Student: The target is an SRPBCC domain-containing protein from Ignavibacteria: MKITKPHRISRTYKQKIKAKPSLVFPLLCPNREVDWVNGWLPEEIISNSGLAELDCVFTTTNDKGKAFWIVTKYEPENFMLEIAKIVPDYYLSNIRISINDNQDNGSDLSVTYQLTSLSKNGNKKVDEFTEEYYKDFMEAWERELNYFLITGHKKEDK

The starting minibinder is: MKVYRQPRIEDEELEEIYEEAERLRGDPEALREYLERQLGTSLEELGYDDPEEFFEALEDVYDML

In silico complex, binder last:
């Protein structure tokens, strides 16, 4: 048994989304994200509904390997969602999303990513998850979601 | 199970729709009628009571192009 102090970072971004929470929350789903997130195509989604739900498991693969995801909190009535993402041998990410109604006919989304390293290679990945990187990532997410909410289709990168 | 959705506004149509909606901004009822016809749904179903607020959202999206 090995006991190690955490190599961990947490970053939060607040997004301004151009739709009410009840329209936004269903889109925060591995199946629905195929419609609006560039480069997103899960390999498998294991759920009773085929959509996000408590204990929904899904998998993704990119150039750097396979990731396993599980929905650990799913509260549509409170517009709250939590997902754990495991990138084996690198890091585990806890993702927390909450949605509040705002005064501008839209939603404020609080999106938190917390990364915990699982290895020396994972330490590098966690360190590369800078404030600037997270802001750019979250701004792209915000643009893509807003584009989809207004036009009904994905904003393709050209 | 597969989730399928039809687009409300195609990319090829977006510029034309934006330009016509901009011309209609002085007439809220005409703007609403035009936008709802193009969207295939009511603005209320999209969470907008005021067609000008929807136009501002459409403008922000158009500016992404």
């Amino acid at each position: 048994m090995k006991i190690t102090k955490p190599h961990r970072i947490s970053r939060t971004y607040k997004q301004k989304i151009k739709a009410k929470p009840s329209l936004v929350f269903p889109l925060l789903c591995p199946n629905r994200e195929v419609d609006w997130v560039n480069g997103w195509l899960p390999e498998e989604i294991i759920s009773n509904s085929g959509l996000a739900e408590l204990d929904c498991v899904f998998t993704t693969t990119n150039d750097k390997g396979k990731a396993f995801w599980i929905v650990t909190k799913y509260e549509p009535e409170n517009f709250m969602l939590e997902i754990a993402k495991i990138v084996p041998d690198y890091y585990l990410s806890n993702i927390r999303i909450s949605i509040n109604d705002n005064q501008d006919n839209g939603s404020d989304l609080s999106v938190t990513y917390q990364l915990t390293s699982l290895s020396k290679n994972g330490n590098k990945k966690v360190d590369e998850f800078t404030e600037e990187y997270y802001k750019d990532f979250m701004e792209a997410w915000e643009r893509e979601l807003n584009y989809f909410l207004i036009t009904g289709h994905k904003k393709e990168d050209k | 199970m597969k989730v399928y959705r039809q687009p409300r506004i195609e990319d090829e149509e977006l510029e034309e729709i934006y330009e016509e909606a901009e011309r209609l901004r002085g007439d809220p009822e005409a703007l609403r009628e035009y936008l709802e016809r193009q969207l295939g749904t009511s603005l209320e179903e999209l969470g907008y009571d005021d067609p000008e607020e929807f136009f501002e959202a459409l403008e922000d999206v158009y500016d992404m192009l």

Tutor: All structures and binding effects here are computed and would need confirming by experiment.

Student: Does R5->Y make this a better or a worse binder?

Tutor: Worse, by prediction. The binder's loop residue R5 has no steady target contact, yet with tyrosine the binder cannot be placed reliably. The contacts don't explain why.

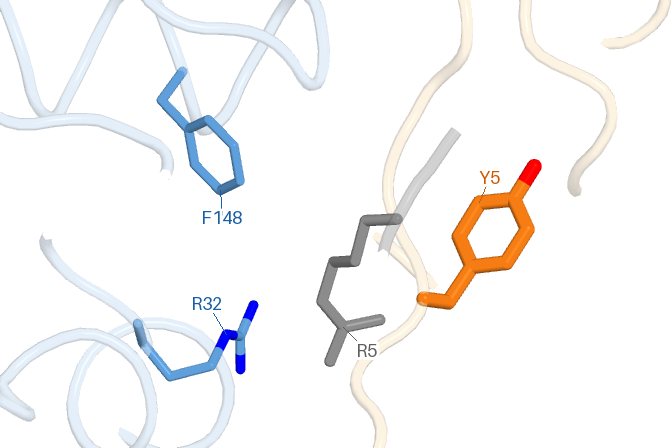
R5->Y near target R32 and F148, with the old side chain gray, the new one orange and target residues blue. Here and below, any dashes link polar atoms that lie close in one sampled model; the text follows the consensus of the predictions, so the two can differ.

Student: Does R5->M/P7->D bind more tightly than the parent sequence?

Tutor: No, predicted binding is weaker. Binder P7 grazes target T151 and G152, and the mutant's position is uncertain. Losing proline may loosen the loop, but either mutation could be responsible.

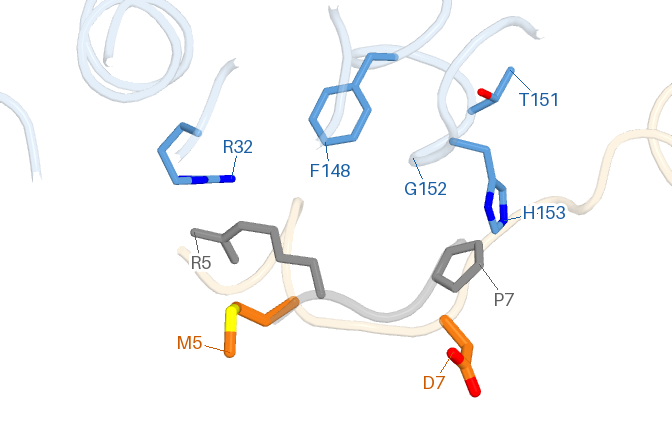
R5->M/P7->D with target R32, F148, T151, G152 and H153.

Student: With P7->R/V61->L, is the complex more or less stable?

Tutor: Less stable, as modelled. V61, in the binder's third helix, rests against target Y147 and I150, and the mutant finds no convincing fit. Leucine may crowd that spot, though the proline is also lost again.

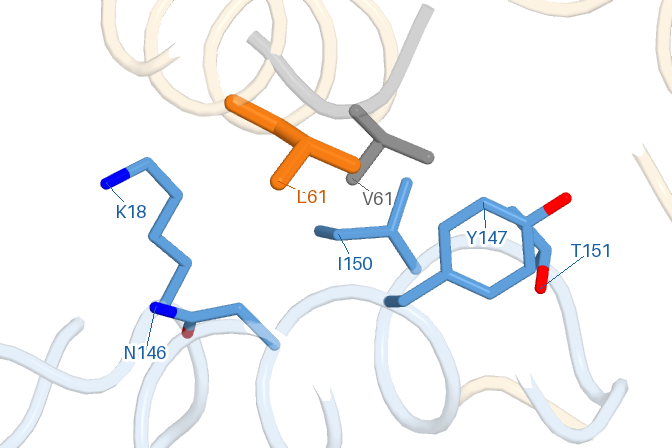
V61->L with target K18, N146, Y147, I150 and T151.

Student: Would R8->L lose grip on the target?

Tutor: Yes, its grip is expected to loosen. Binder R8 makes a backbone-to-backbone hydrogen bond with target T151. Leucine could in principle keep that bond, so the contacts don't explain why this mutant's placement becomes unreliable.

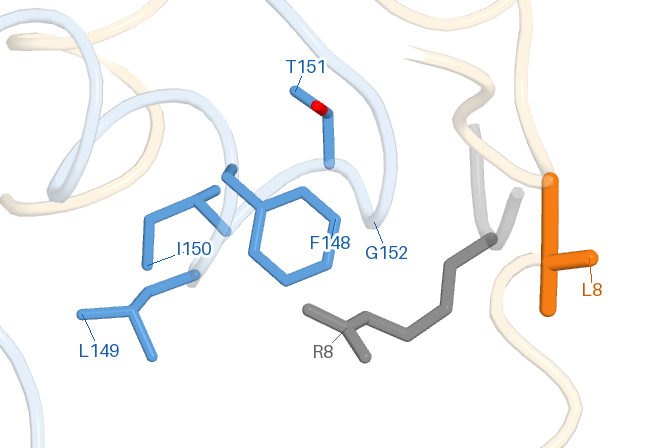
R8->L overlaid on the parent's pose, beside target F148 through G152.

Student: Is Q6->Y enhancing, neutral or detrimental for affinity?

Tutor: Strongly enhancing, in the prediction. Q6, in the binder's loop, only brushes target G152. Tyrosine nestles against target L23, L27, F148 and L149 and hydrogen-bonds to the L23 backbone. Its ring suits this hydrophobic patch and probably anchors the loop. Binder R5 and L58 also gain packing against target L23 and I150, respectively. This becomes the parent sequence.

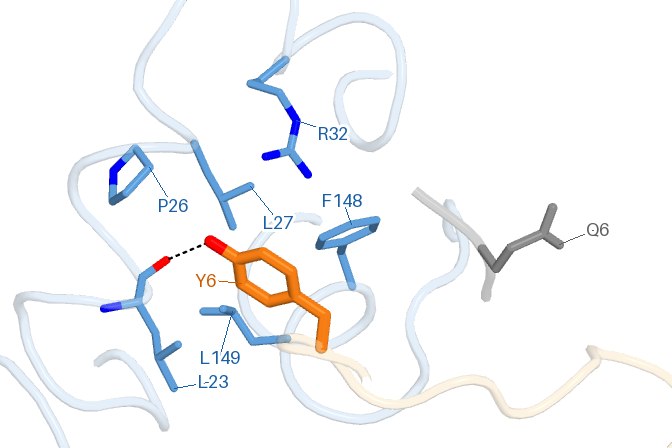
Q6->Y with target L23, P26, L27, R32, F148 and L149.

Student: Would you call E10->W/E45->D a stronger or weaker binder?

Tutor: Much weaker, by prediction. In the binder's loops, E10 hydrogen-bonds to target H153, while E45 skims target K20 and L23. No dependable arrangement emerges for the mutant. Tryptophan's bulk may be the trouble, but neither mutation is tested alone.

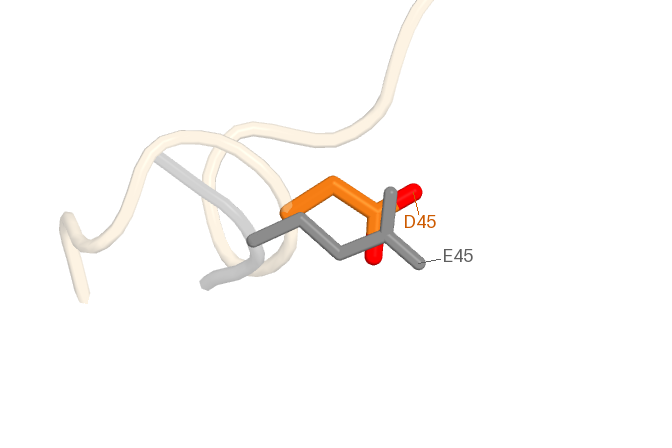
E45->D, with no target residue close enough to draw.

Student: Is the binder better or worse with Y6->F/I9->R?

Tutor: It is modelled as far worse. Phenylalanine keeps binder Y6's ring but drops its hydroxyl. Binder I9 lies against target T151 and forms backbone hydrogen bonds with T151 and H153, and arginine brings a charge there. Either change could explain why the binder no longer settles into a clear position.

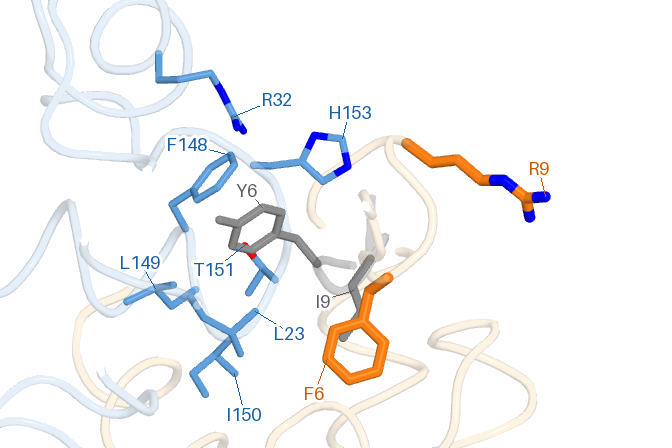
Y6->F/I9->R overlaid on the parent's pose, near target L23, F148, L149, T151 and H153.

Student: Does Y6->G/L46->F bind more tightly than the parent sequence?

Tutor: No, computed binding is far weaker. Glycine removes the ring covering the target's hydrophobic patch, while binder loop residue L46, which just reaches target L23, grows larger. The mutant's placement is doubtful, plausibly from losing the ring, though phenylalanine may contribute.

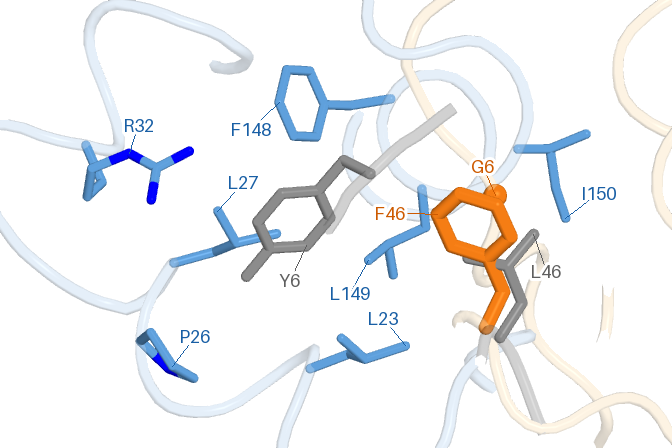
Y6->G/L46->F overlaid on the parent's pose, near target L23, L27, F148 and L149.

Student: If E45->K goes in, is the complex more or less stable?

Tutor: More stable, the prediction says. Binder E45 lightly touches target K20 and L23, and lysine only brushes L23. No new bond accounts for the gain from this charge reversal. The parent sequence now carries Q6->Y/E45->K.

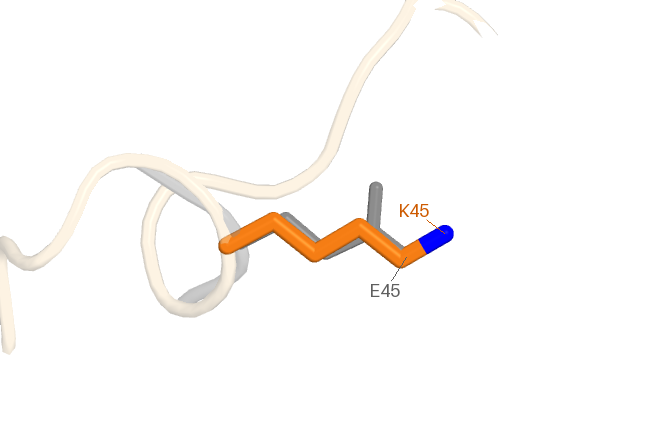
E45->K, with no target residue near enough to show.

Student: Would G47->V/L58->I lose grip?

Tutor: Yes, its predicted grip loosens sharply. Binder G47 hydrogen-bonds through its backbone to target N105, and binder L58 leans on target I150. The mutant has no trustworthy pose. Valine may resist a loop shape that glycine allows, or beta-branched isoleucine may suit the third helix poorly.

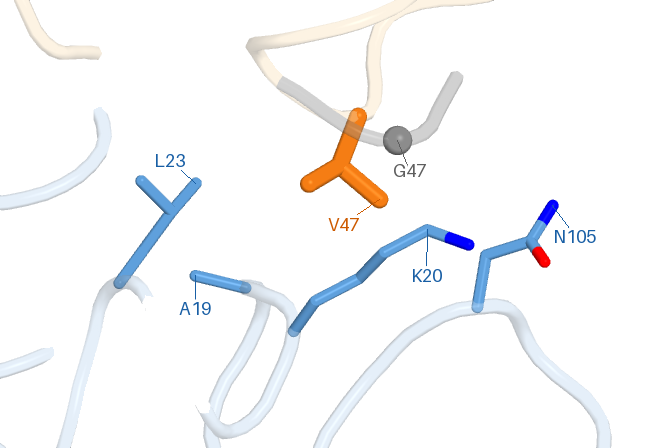
G47->V with target A19, K20, L23 and N105.

Student: How would you classify the effect of R8->S/M64->E on affinity?

Tutor: Highly detrimental, as computed. M64, in the binder's third helix, lies against target R143, Y147 and K155. Glutamate keeps the R143 contact and makes a backbone hydrogen bond with K155, but loses Y147. Binder position 8 touches the target only lightly before and after. Nearby positive charges apparently don't guarantee that an acid helps, although serine may share the blame.

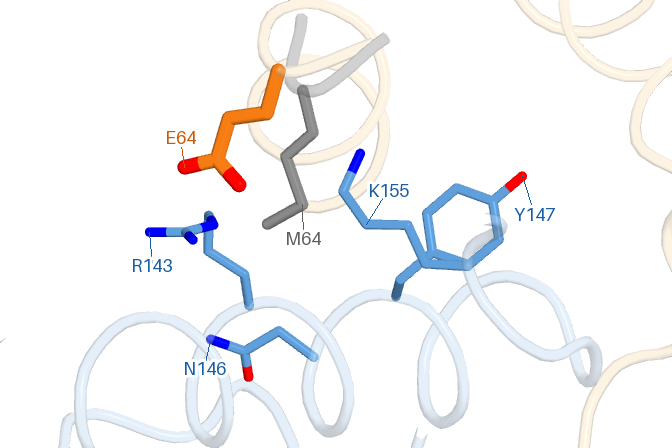
M64->E with target R143, N146, Y147 and K155.

Student: Is F54->Y a stronger or weaker binder?

Tutor: It is predicted to be much weaker. F54, in the binder's third helix, presses against target I150. Tyrosine keeps that contact and adds a hydrogen bond to the I150 backbone, while binder E10 loses its bond to target H153. Accommodating the hydroxyl may cost more than the new bond returns.

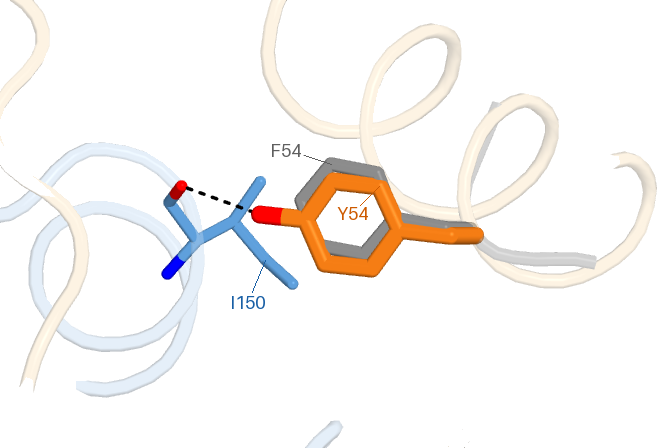
F54->Y beside target I150.

Student: Does E53->Y give a better or a worse binder?

Tutor: A worse one, as modelled. Binder E53, on the same helix, touches and hydrogen-bonds to target N105. Tyrosine lies against target D104 and N105 without that bond. Among other shifts, binder L14 and L58 lose their packing against target Y147 and I150, so the ring may nudge the binder out of place.

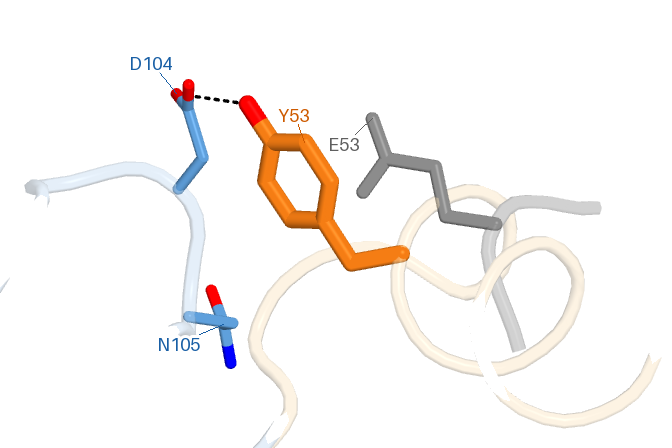
E53->Y with target D104 and N105.

Student: Does L14->I bind more tightly than the parent sequence?

Tutor: No, expected binding is far weaker. L14, in the binder's first helix, meets target Y147, and isoleucine meets both Y147 and T151. The contacts don't explain the drop, though beta branching might strain the helix.

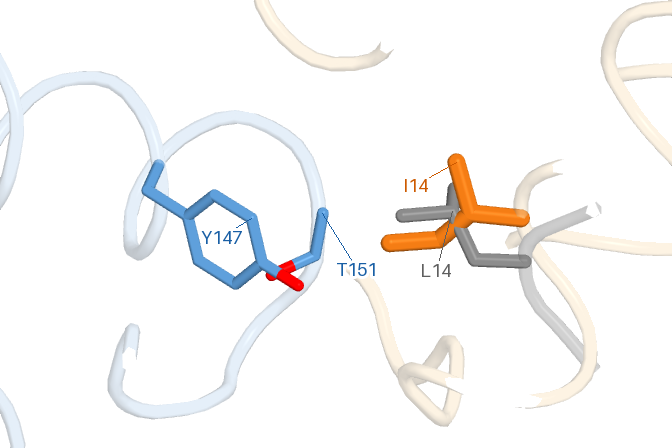
L14->I with target Y147 and T151.

Student: Would E10->N/E53->N make the complex more or less stable?

Tutor: More stable, by prediction. Binder N10 loses the hydrogen bond to target H153, and binder N53 merely grazes target N105. Binder D11 now rests against target H153 and binder V61 against target K18, while target Y147 loses its contacts with binder D11 and L14. The glutamates' hydrogen bonds seem dispensable, but neither mutation can be credited alone. Both join the parent sequence.

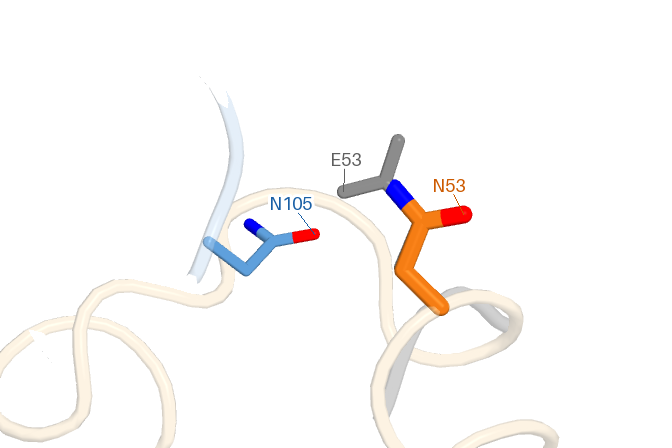
E53->N beside target N105.

Student: Would M64->A lose grip?

Tutor: No, its modelled grip stays about the same. Binder M64 now lies against target R143 and K155, whereas alanine scarcely reaches K155. That packing seems to add little, so any harm from the earlier glutamate may reflect its charge. The parent sequence keeps M64.

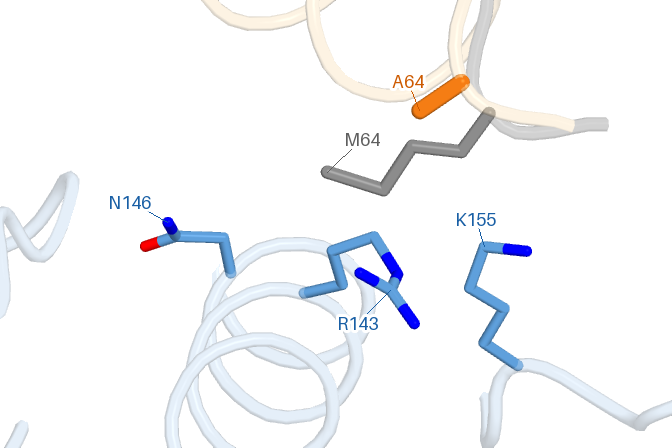
M64->A with target R143, N146 and K155.

Student: Would you call Y48->W/L58->G stronger or weaker?

Tutor: Far weaker, in the prediction. Binder loop residue Y48 hydrogen-bonds to the target's K18 backbone and sits against N105, while binder L58 meets target I150. The mutant cannot be placed with confidence. Tryptophan lacks the hydroxyl, and glycine removes packing and tends to destabilize helices, so either could be at fault.

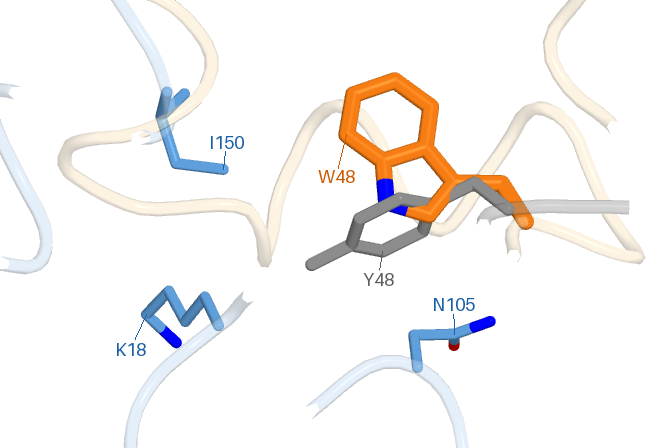
Y48->W overlaid on the parent's pose, with target K18, N105 and I150.

Student: Which design comes out best overall?

Tutor: Q6->Y/E10->N/E45->K/E53->N, which has a confidently modelled interface and is predicted to bind far better than the start: MKVYRYPRINDEELEEIYEEAERLRGDPEALREYLERQLGTSLEKLGYDDPENFFEALEDVYDML

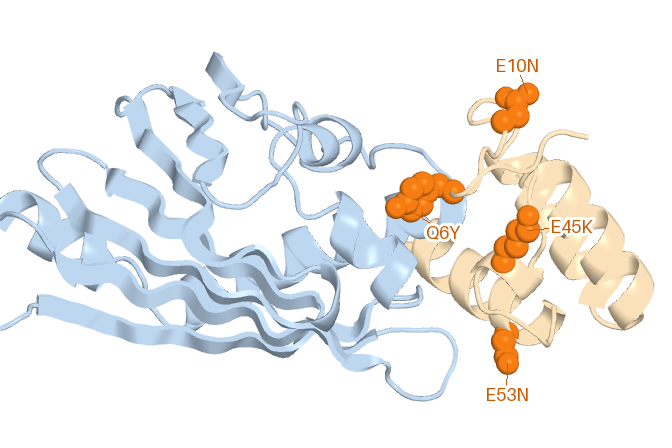
The final complex, with the target pale blue, the binder pale orange and side chains that differ from the start as orange spheres.

Student: What does this target want from a binder?

Tutor: The predictions most clearly favor tyrosine at binder position 6, covering target L23, L27, F148 and L149 and bonding to the L23 backbone. Nearby, binder P7 and I9 supply nonpolar packing around target T151, and I9 adds backbone hydrogen bonds. The binder's hydrophobic F54, A57, L58 and V61 surround target I150. Binder G47 and Y48 hydrogen-bond to target N105 and K18, and the binder's acidic D60 forms a salt bridge with that lysine.

They also favor the binder's leucine at 14, lysine at 45 and paired asparagines at 10 and 53, while 64 tolerates alanine. They disfavor tyrosine at 5, 53 or 54, leucine at 8 and isoleucine at 14. Even a conservative swap or an added hydrogen bond can weaken predicted binding here.